Client: The target is a bacterial 8-oxo-dGTP diphosphatase: MKHYEVVAAVFTDEQDRIYCARRKNDGELASKWEFPGGKIEAGETSEEALIREIKEELSADIEVLDYITTVNHQYTSFKLTMHAYYTKIKKGNLVLSEHTGEKWLKRKDLMTLDWAPADIPIVEILMKNMG

The starting minibinder is: MDEEDKATVVMFEKTFKYALEAFEEGDDETVEKLADALFEYFAKYISRVGEEARRILYTYALMMERLIAEMRRRQQ

Co-folded model of the target and the binder:
């Protein structure tokens, strides 16, 4: 069984809203919501992977901030390990290229979205840490 | 249940959990938003899941309907 190791970026704005991205309309996770990120490549740290993935997917230069959590999730055909970090935009604006939608939501509203299953533990942490 | 059904059940459980917490705090706006979301999830998934998961989803939908009814009763 394949095992993927990925990173996820949690962006907050000045109003403490959370950036949420919607997956493309294909496959079994079609239209599910997620935190942007991607696979860690050979020789990369989590921080390096996150910087690279966000530049590729959202055209932004970022600073990786505090670690949030690591999620281990069993999908039907693969296992996923996801390391989530708070992130800050250093340069540019988030510009969708691979996602079909975006929202900035208050933490209390996060569960109004149909999240990819692996992202739910991150959502819960964010909701518990409402300021 | 298979892994997709388990994930769907967890989604319902968490949505209801946070709606109940909002209800206990008197945050009716959040309760209504989460109830709407849960009923949308129900419409989307009820025909896609196996029988065991379907029973669980139905239970959460009923629990949410009762929570909303109780919230509206206390507003009067």
């Amino acid at each position: 069984m394949k095992h993927y190791e990925v990173v996820a970026a949690v962006f907050t704005d000045e109003q403490d809203r959370i950036y949420c991205a919607r997956r493309k309309n294909d496959g079994e996770l079609a239209s599910k919501w997620e935190f942007p990120g991607g696979k860690i490549e050979a020789g990369e740290t989590s921080e390096e992977a996150l910087i690279r993935e966000i530049k590729e997917e959202l055209s932004a230069d970022i600073e990786v901030l505090d670690y949030i959590t690591t999620v281990n999730h069993q999908y039907t055909s693969f296992k996923l390990t996801m390391h989530a970090y708070y992130t800050k935009i250093k340069k540019g604006n988030l510009v969708l290229s691979e996602h079909t939608g975006e929202k900035w939501l208050k933490r209390k509203d996060l569960m109004t979205l149909d999240w990819a299953p692996a992202d739910i533990p991150i959502v819960e942490i964010l909701m518990k840490n409402m300021g | 249940m298979d892994e997709e059904d388990k994930a769907t059940v967890v989604m319902f459980e968490k949505t209801f959990k946070y709606a109940l917490e909002a209800f206990e705090e008197g945050d009716d706006e959040t309760v209504e938003k989460l109830a709407d979301a849960l009923f949308e999830y129900f419409a989307k998934y009820i025909s896609r899941v196996g029988e065991e998961a379907r029973r669980i989803l139905y239970t959460y939908a009923l629990m949410m309907e009762r929570l909303i009814a109780e919230m509206r009763r206390r507003q009067q």

Consultant: All structures and effects on binding here are a prediction model's presumably reasonable guesses, not measurements.

Client: The binder's E3 rests against the target's Q74. What does E3→Q do?

Consultant: The variant ranks about level with the start, so E3 stays. Glutamine only grazes the target's Q74 and T76, and the charge here seems to matter little.

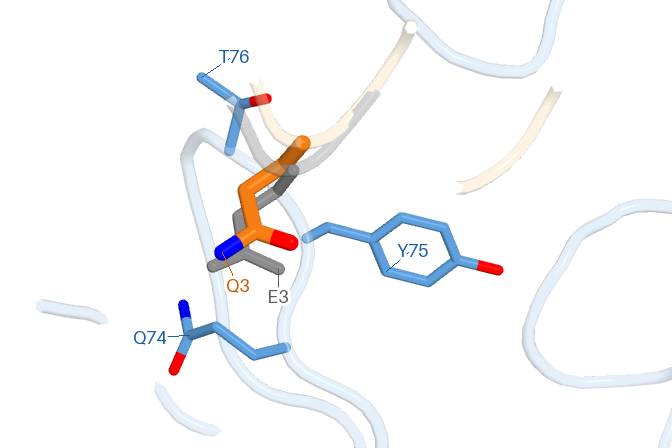
E3→Q beside target Q74, Y75 and T76, with the old side chain gray, the new one orange and target residues blue. In every panel, a dashed line is a polar contact in that particular model; the text follows the consensus of the predictions, so the two can differ.

Client: In the binder's second helix, Y41 hydrogen-bonds to the backbone of target M111 and L113 and lies against L113 and D114. How does Y41→N fare?

Consultant: It ranks far higher and becomes the best design so far. Asparagine merely brushes target D114. Elsewhere, binder K14 gains contact with target M111, while binder M11 eases away from D114. The contacts don't readily explain the gain, though the bulky ring may have kept the helices from settling against the target.

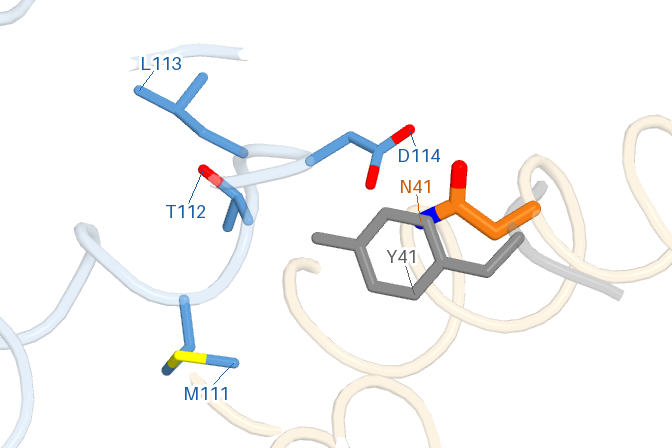
Y41→N with target M111, T112, L113 and D114.

Client: In the first helix, binder M11 now only skims target M111 and D114. What about M11→Y?

Consultant: That ranks lower, and methionine stays. Tyrosine hydrogen-bonds to the backbone of target M111 and presses against M111 and L113, while binder K17 loses its salt bridge to target E124. A large, rigid ring may fit awkwardly here despite the added contacts.

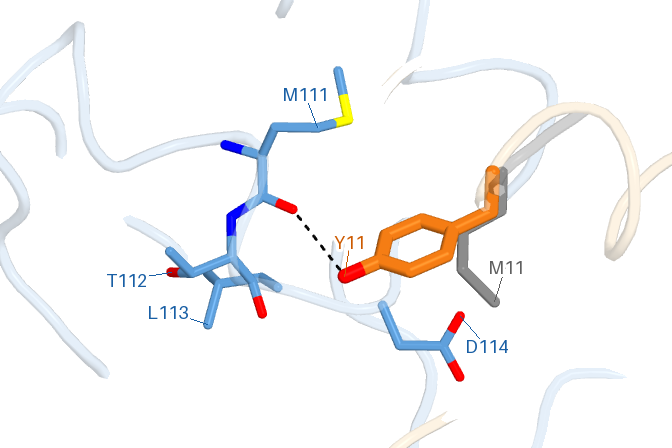
M11→Y with target M111, T112, L113 and D114.

Client: Binder K44, in the second helix, forms a salt bridge with target D114. What happens with K44→M?

Consultant: The variant ranks lower, so lysine is kept. Methionine finds no lasting contact with the target. It is similar in length but uncharged, which suggests that the positive charge is what counts opposite the aspartate.

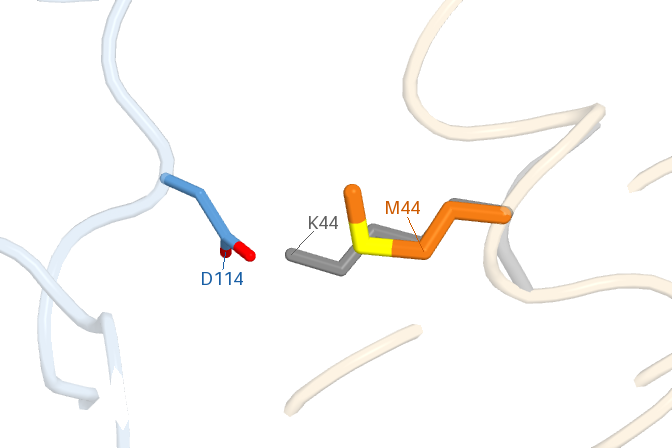
K44→M with target D114.

Client: Binder K14, in the first helix, leans on target M111 and E124 and forms a salt bridge with the latter. And K14→R?

Consultant: Arginine ranks lower and is dropped. It keeps the contact and salt bridge with E124 but no longer lies against M111, and binder K17 loses its own bridge to E124. The charge is unchanged, so the broader tip of arginine is probably a poorer fit.

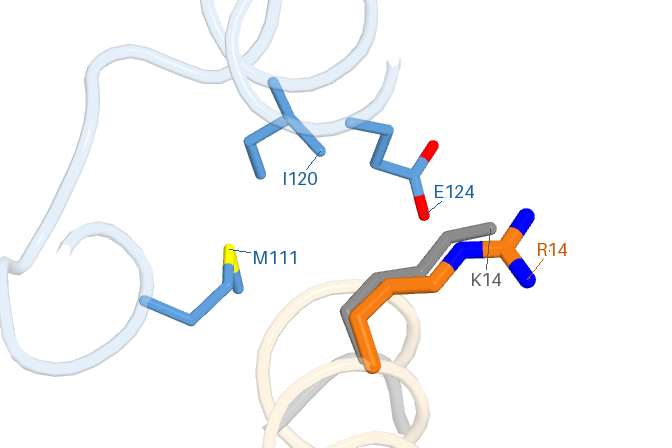
K14→R with target M111, I120 and E124.

Client: Back at binder M11, with its faint touch on target M111 and D114, how does M11→L do?

Consultant: It ranks far higher, making Y41→N/M11→L the best design so far. Leucine settles against target D114, and binder E3 gains contact with target Y75. A compact, branched side chain plausibly fills this space better than flexible methionine or bulky tyrosine.

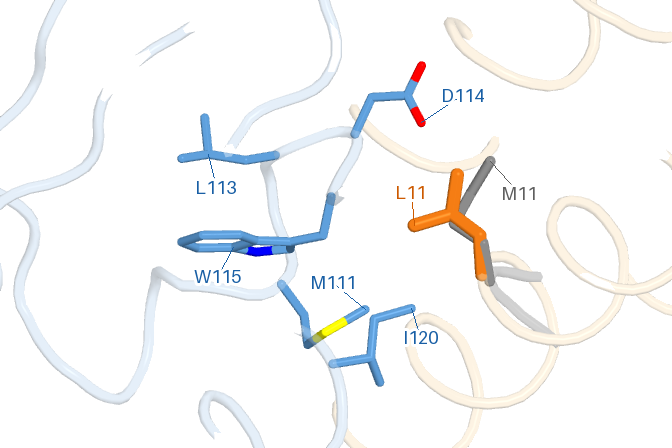
M11→L with target M111, L113, D114, W115 and I120.

Client: In this design, binder E3 touches target Y75 and T76. What does E3→Q do here?

Consultant: The ranking is essentially unchanged, and E3 remains. Glutamine keeps the contact with T76 but not with Y75, so the Y75 contact seems to be worth little.

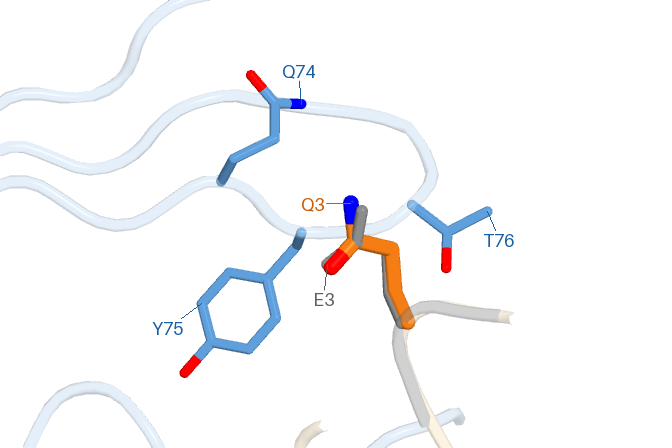
E3→Q with target Q74, Y75 and T76.

Client: Binder Y18, in the first helix, lies across target M111, E124 and M127 and hydrogen-bonds to E124. What comes of Y18→W?

Consultant: The two rank about alike, so tyrosine stays. Tryptophan preserves those contacts, hydrogen bond included, and reaches target K128, while binder K14 picks up target I120. Either ring can apparently cover the methionines and donate a hydrogen bond, and the extra reach brings no evident benefit.

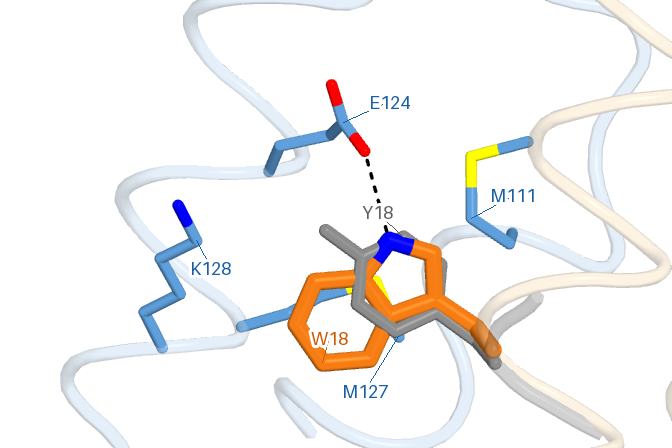
Y18→W with target M111, E124, M127 and K128.

Client: Binder K33, in the second helix, makes a salt bridge with target D109. How does K33→E turn out?

Consultant: It ranks far lower, and K33 is retained. Glutamate puts a negative charge next to D109, so attraction presumably gives way to repulsion. Binder E3 also loses touch with target Y75, and a new hydrogen bond from binder T30 to target K108 does not compensate.

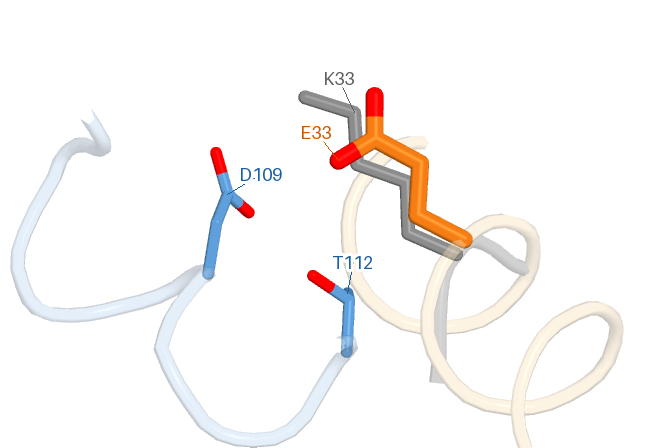
K33→E with target D109 and T112.

Client: Binder K17, in the first helix, has a salt bridge to target E124. What about K17→H?

Consultant: The rank hardly moves, and lysine stays. Histidine makes no consistent contact with the target, so this bridge looks dispensable, perhaps because binder K14 and Y18 already engage E124. Its loss alone is therefore unlikely to explain the outcomes of M11→Y and K14→R.

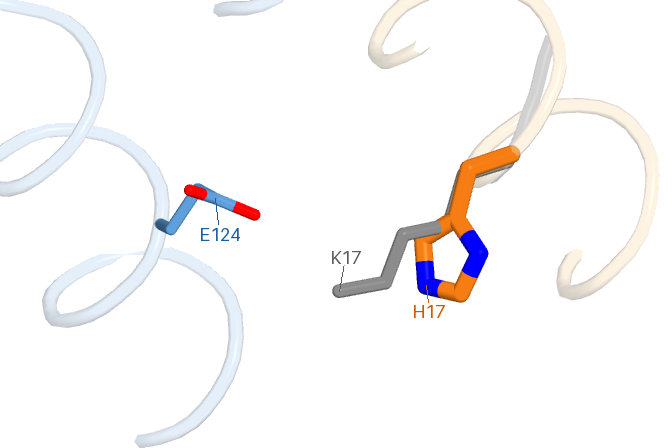
K17→H with target E124.

Client: Binder Y18 still covers target M111, E124 and M127, with its hydrogen bond to E124. What does Y18→A give?

Consultant: A variant that ranks far lower and is set aside. The prediction cannot place it on the target with confidence, so its contacts are unknown. Alanine offers neither the broad surface nor the side-chain hydrogen bond that tyrosine and tryptophan share, which suggests that the ring is an anchor.

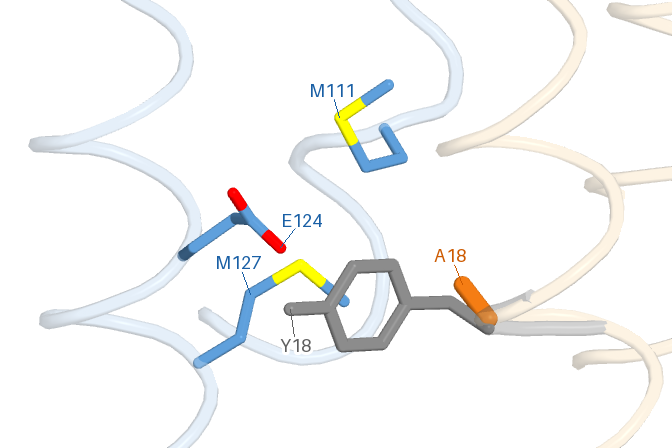
Y18→A, laid onto the earlier design's pose, with target M111, E124 and M127.

Client: Binder D28, in the second helix, has no regular contact with the target. And D28→N?

Consultant: It ranks on a par with the best design so far, which keeps D28. Asparagine doesn't engage the target either, which is probably why removing the charge matters little.

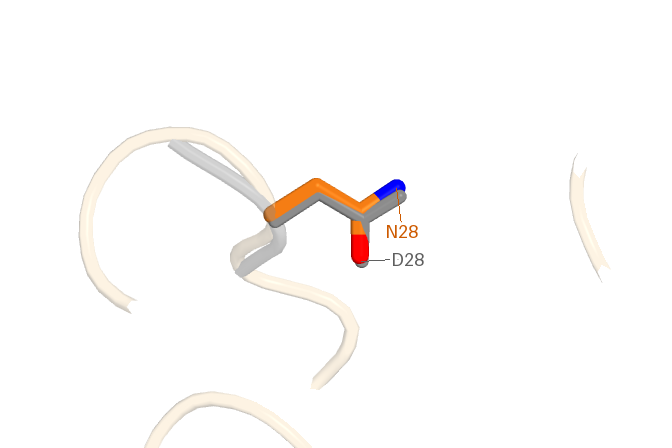
D28→N, with no target residue near enough to draw.

Client: Binder A7, in the first helix, sits against target P117. How does A7→D fare?

Consultant: This one ranks higher, and the best design so far is now Y41→N/M11→L/A7→D. Aspartate stays against P117 and adds a hydrogen bond to target H73. Binder E3 loses contact with target Y75 and T76, and binder E4 with target E28. The bond between carboxylate and histidine likely outweighs those losses.

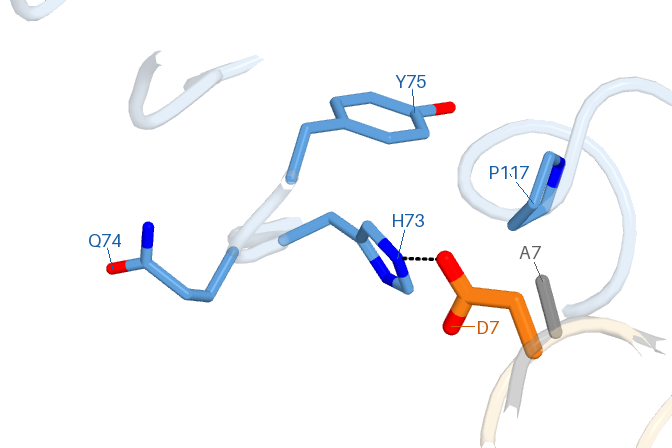
A7→D with target H73, Q74, Y75 and P117.

Client: Binder A37, in the second helix, sits against target T112. How does A37→D fare?

Consultant: It ranks far lower, so alanine stays. No reliable bound arrangement emerges, leaving no contacts to interpret. A reasonable inference is that the helix approaches T112 too closely to admit a larger, charged group that would have to shed its water.

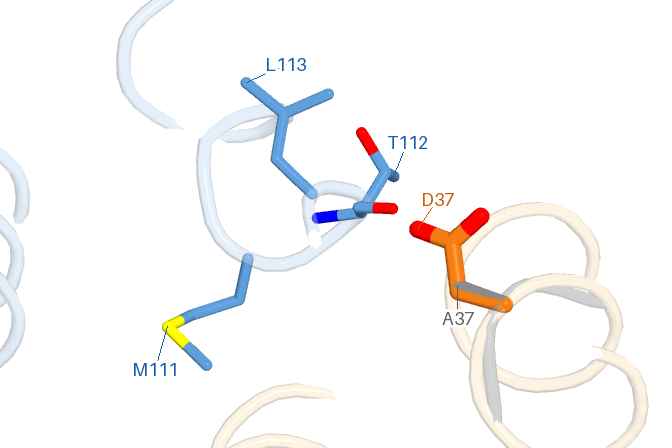
A37→D, laid onto the earlier design's pose, with target M111, T112 and L113.

Client: Binder D7 hydrogen-bonds to target H73 and touches P117. What happens with D7→T?

Consultant: Threonine ranks far lower, and D7 is kept. The P117 contact survives but the bond to H73 is gone, and binder E3 shifts from target Q74 to T76. Alanine and threonine both lack that bond and both trail aspartate, which points to its value. Threonine's branching near the backbone may also suit the helix poorly.

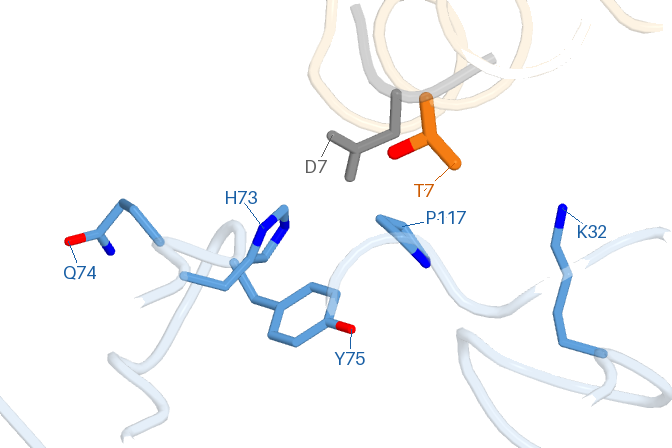
D7→T with target K32, H73, Q74, Y75 and P117.

Client: Binder E3 currently rests on target Q74. What does E3→S do?

Consultant: It ranks much the same and is not carried forward. Serine trades the Q74 contact for a hydrogen bond to target T76. As with glutamine, this end of the helix appears to accept different polar contacts.

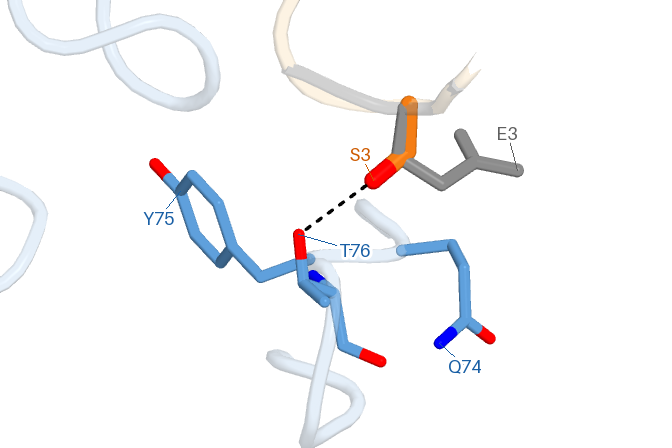
E3→S with target Q74, Y75 and T76.

Client: Binder M71, in the third helix, makes no sustained contact with the target. What about M71→Y?

Consultant: There is no real change in rank, so methionine stays. Tyrosine doesn't engage the target either, and the position is presumably too remote to matter.

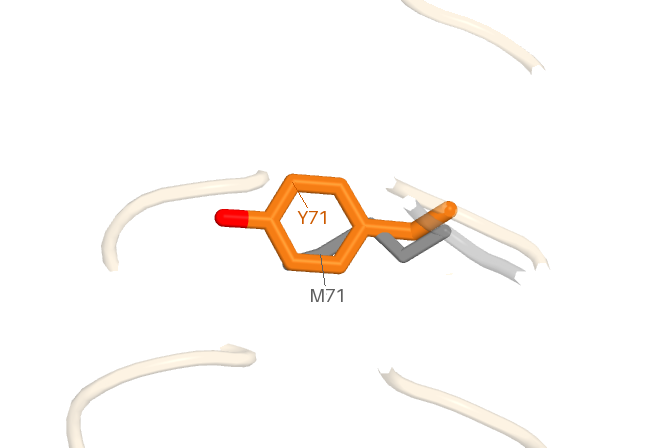
M71→Y, with no target residue near enough to draw.

Client: Which design is best overall?

Consultant: The one with the mutations A7→D/M11→L/Y41→N. It ranks far higher than the start, and its interface is predicted with confidence. Its sequence is: MDEEDKDTVVLFEKTFKYALEAFEEGDDETVEKLADALFENFAKYISRVGEEARRILYTYALMMERLIAEMRRRQQ

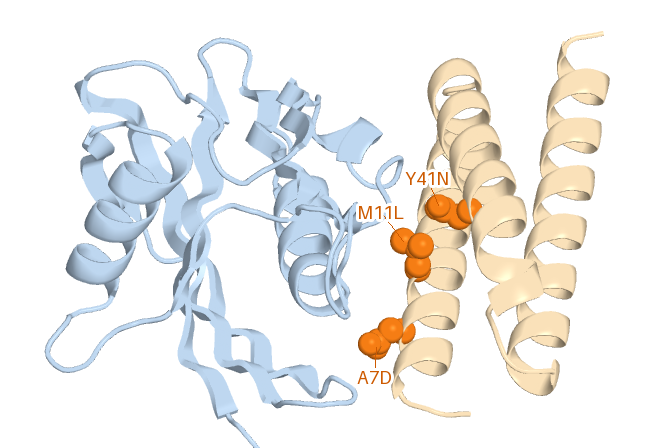
The whole final complex, with the target pale blue, the binder pale orange and the side chains that differ from the start as orange spheres.

Client: What does this target want from a binder?

Consultant: The predictions favor an interface carried by the first two helices. On the first, they favor aspartate at binder position 7 to bond with target H73, leucine at 11 against target D114, and lysine at 14 between target M111 and E124. Position 18 calls for an aromatic hydrogen-bond donor, tyrosine or tryptophan, over target M111, E124 and M127.

On the second helix, they favor lysines at 33 and 44 facing target D109 and D114, a small alanine at 37 against target T112, and asparagine over tyrosine at 41. In the modelled complex, binder D27 also pairs with target K108, binder L34 lies against target M111 and T112, and binder Y45 hydrogen-bonds to target K32 and D114, though no variant tests these. Binder positions 3, 17, 28 and 71 tolerate the mutations tried.

For stronger predicted binding, avoid tyrosine at binder positions 11 and 41, arginine at 14, threonine at 7, a negative charge at 33 or 37, and losing the ring at 18 or the charge at 44. Side chains whose size and charge suit their place appear to count for more than extra contacts.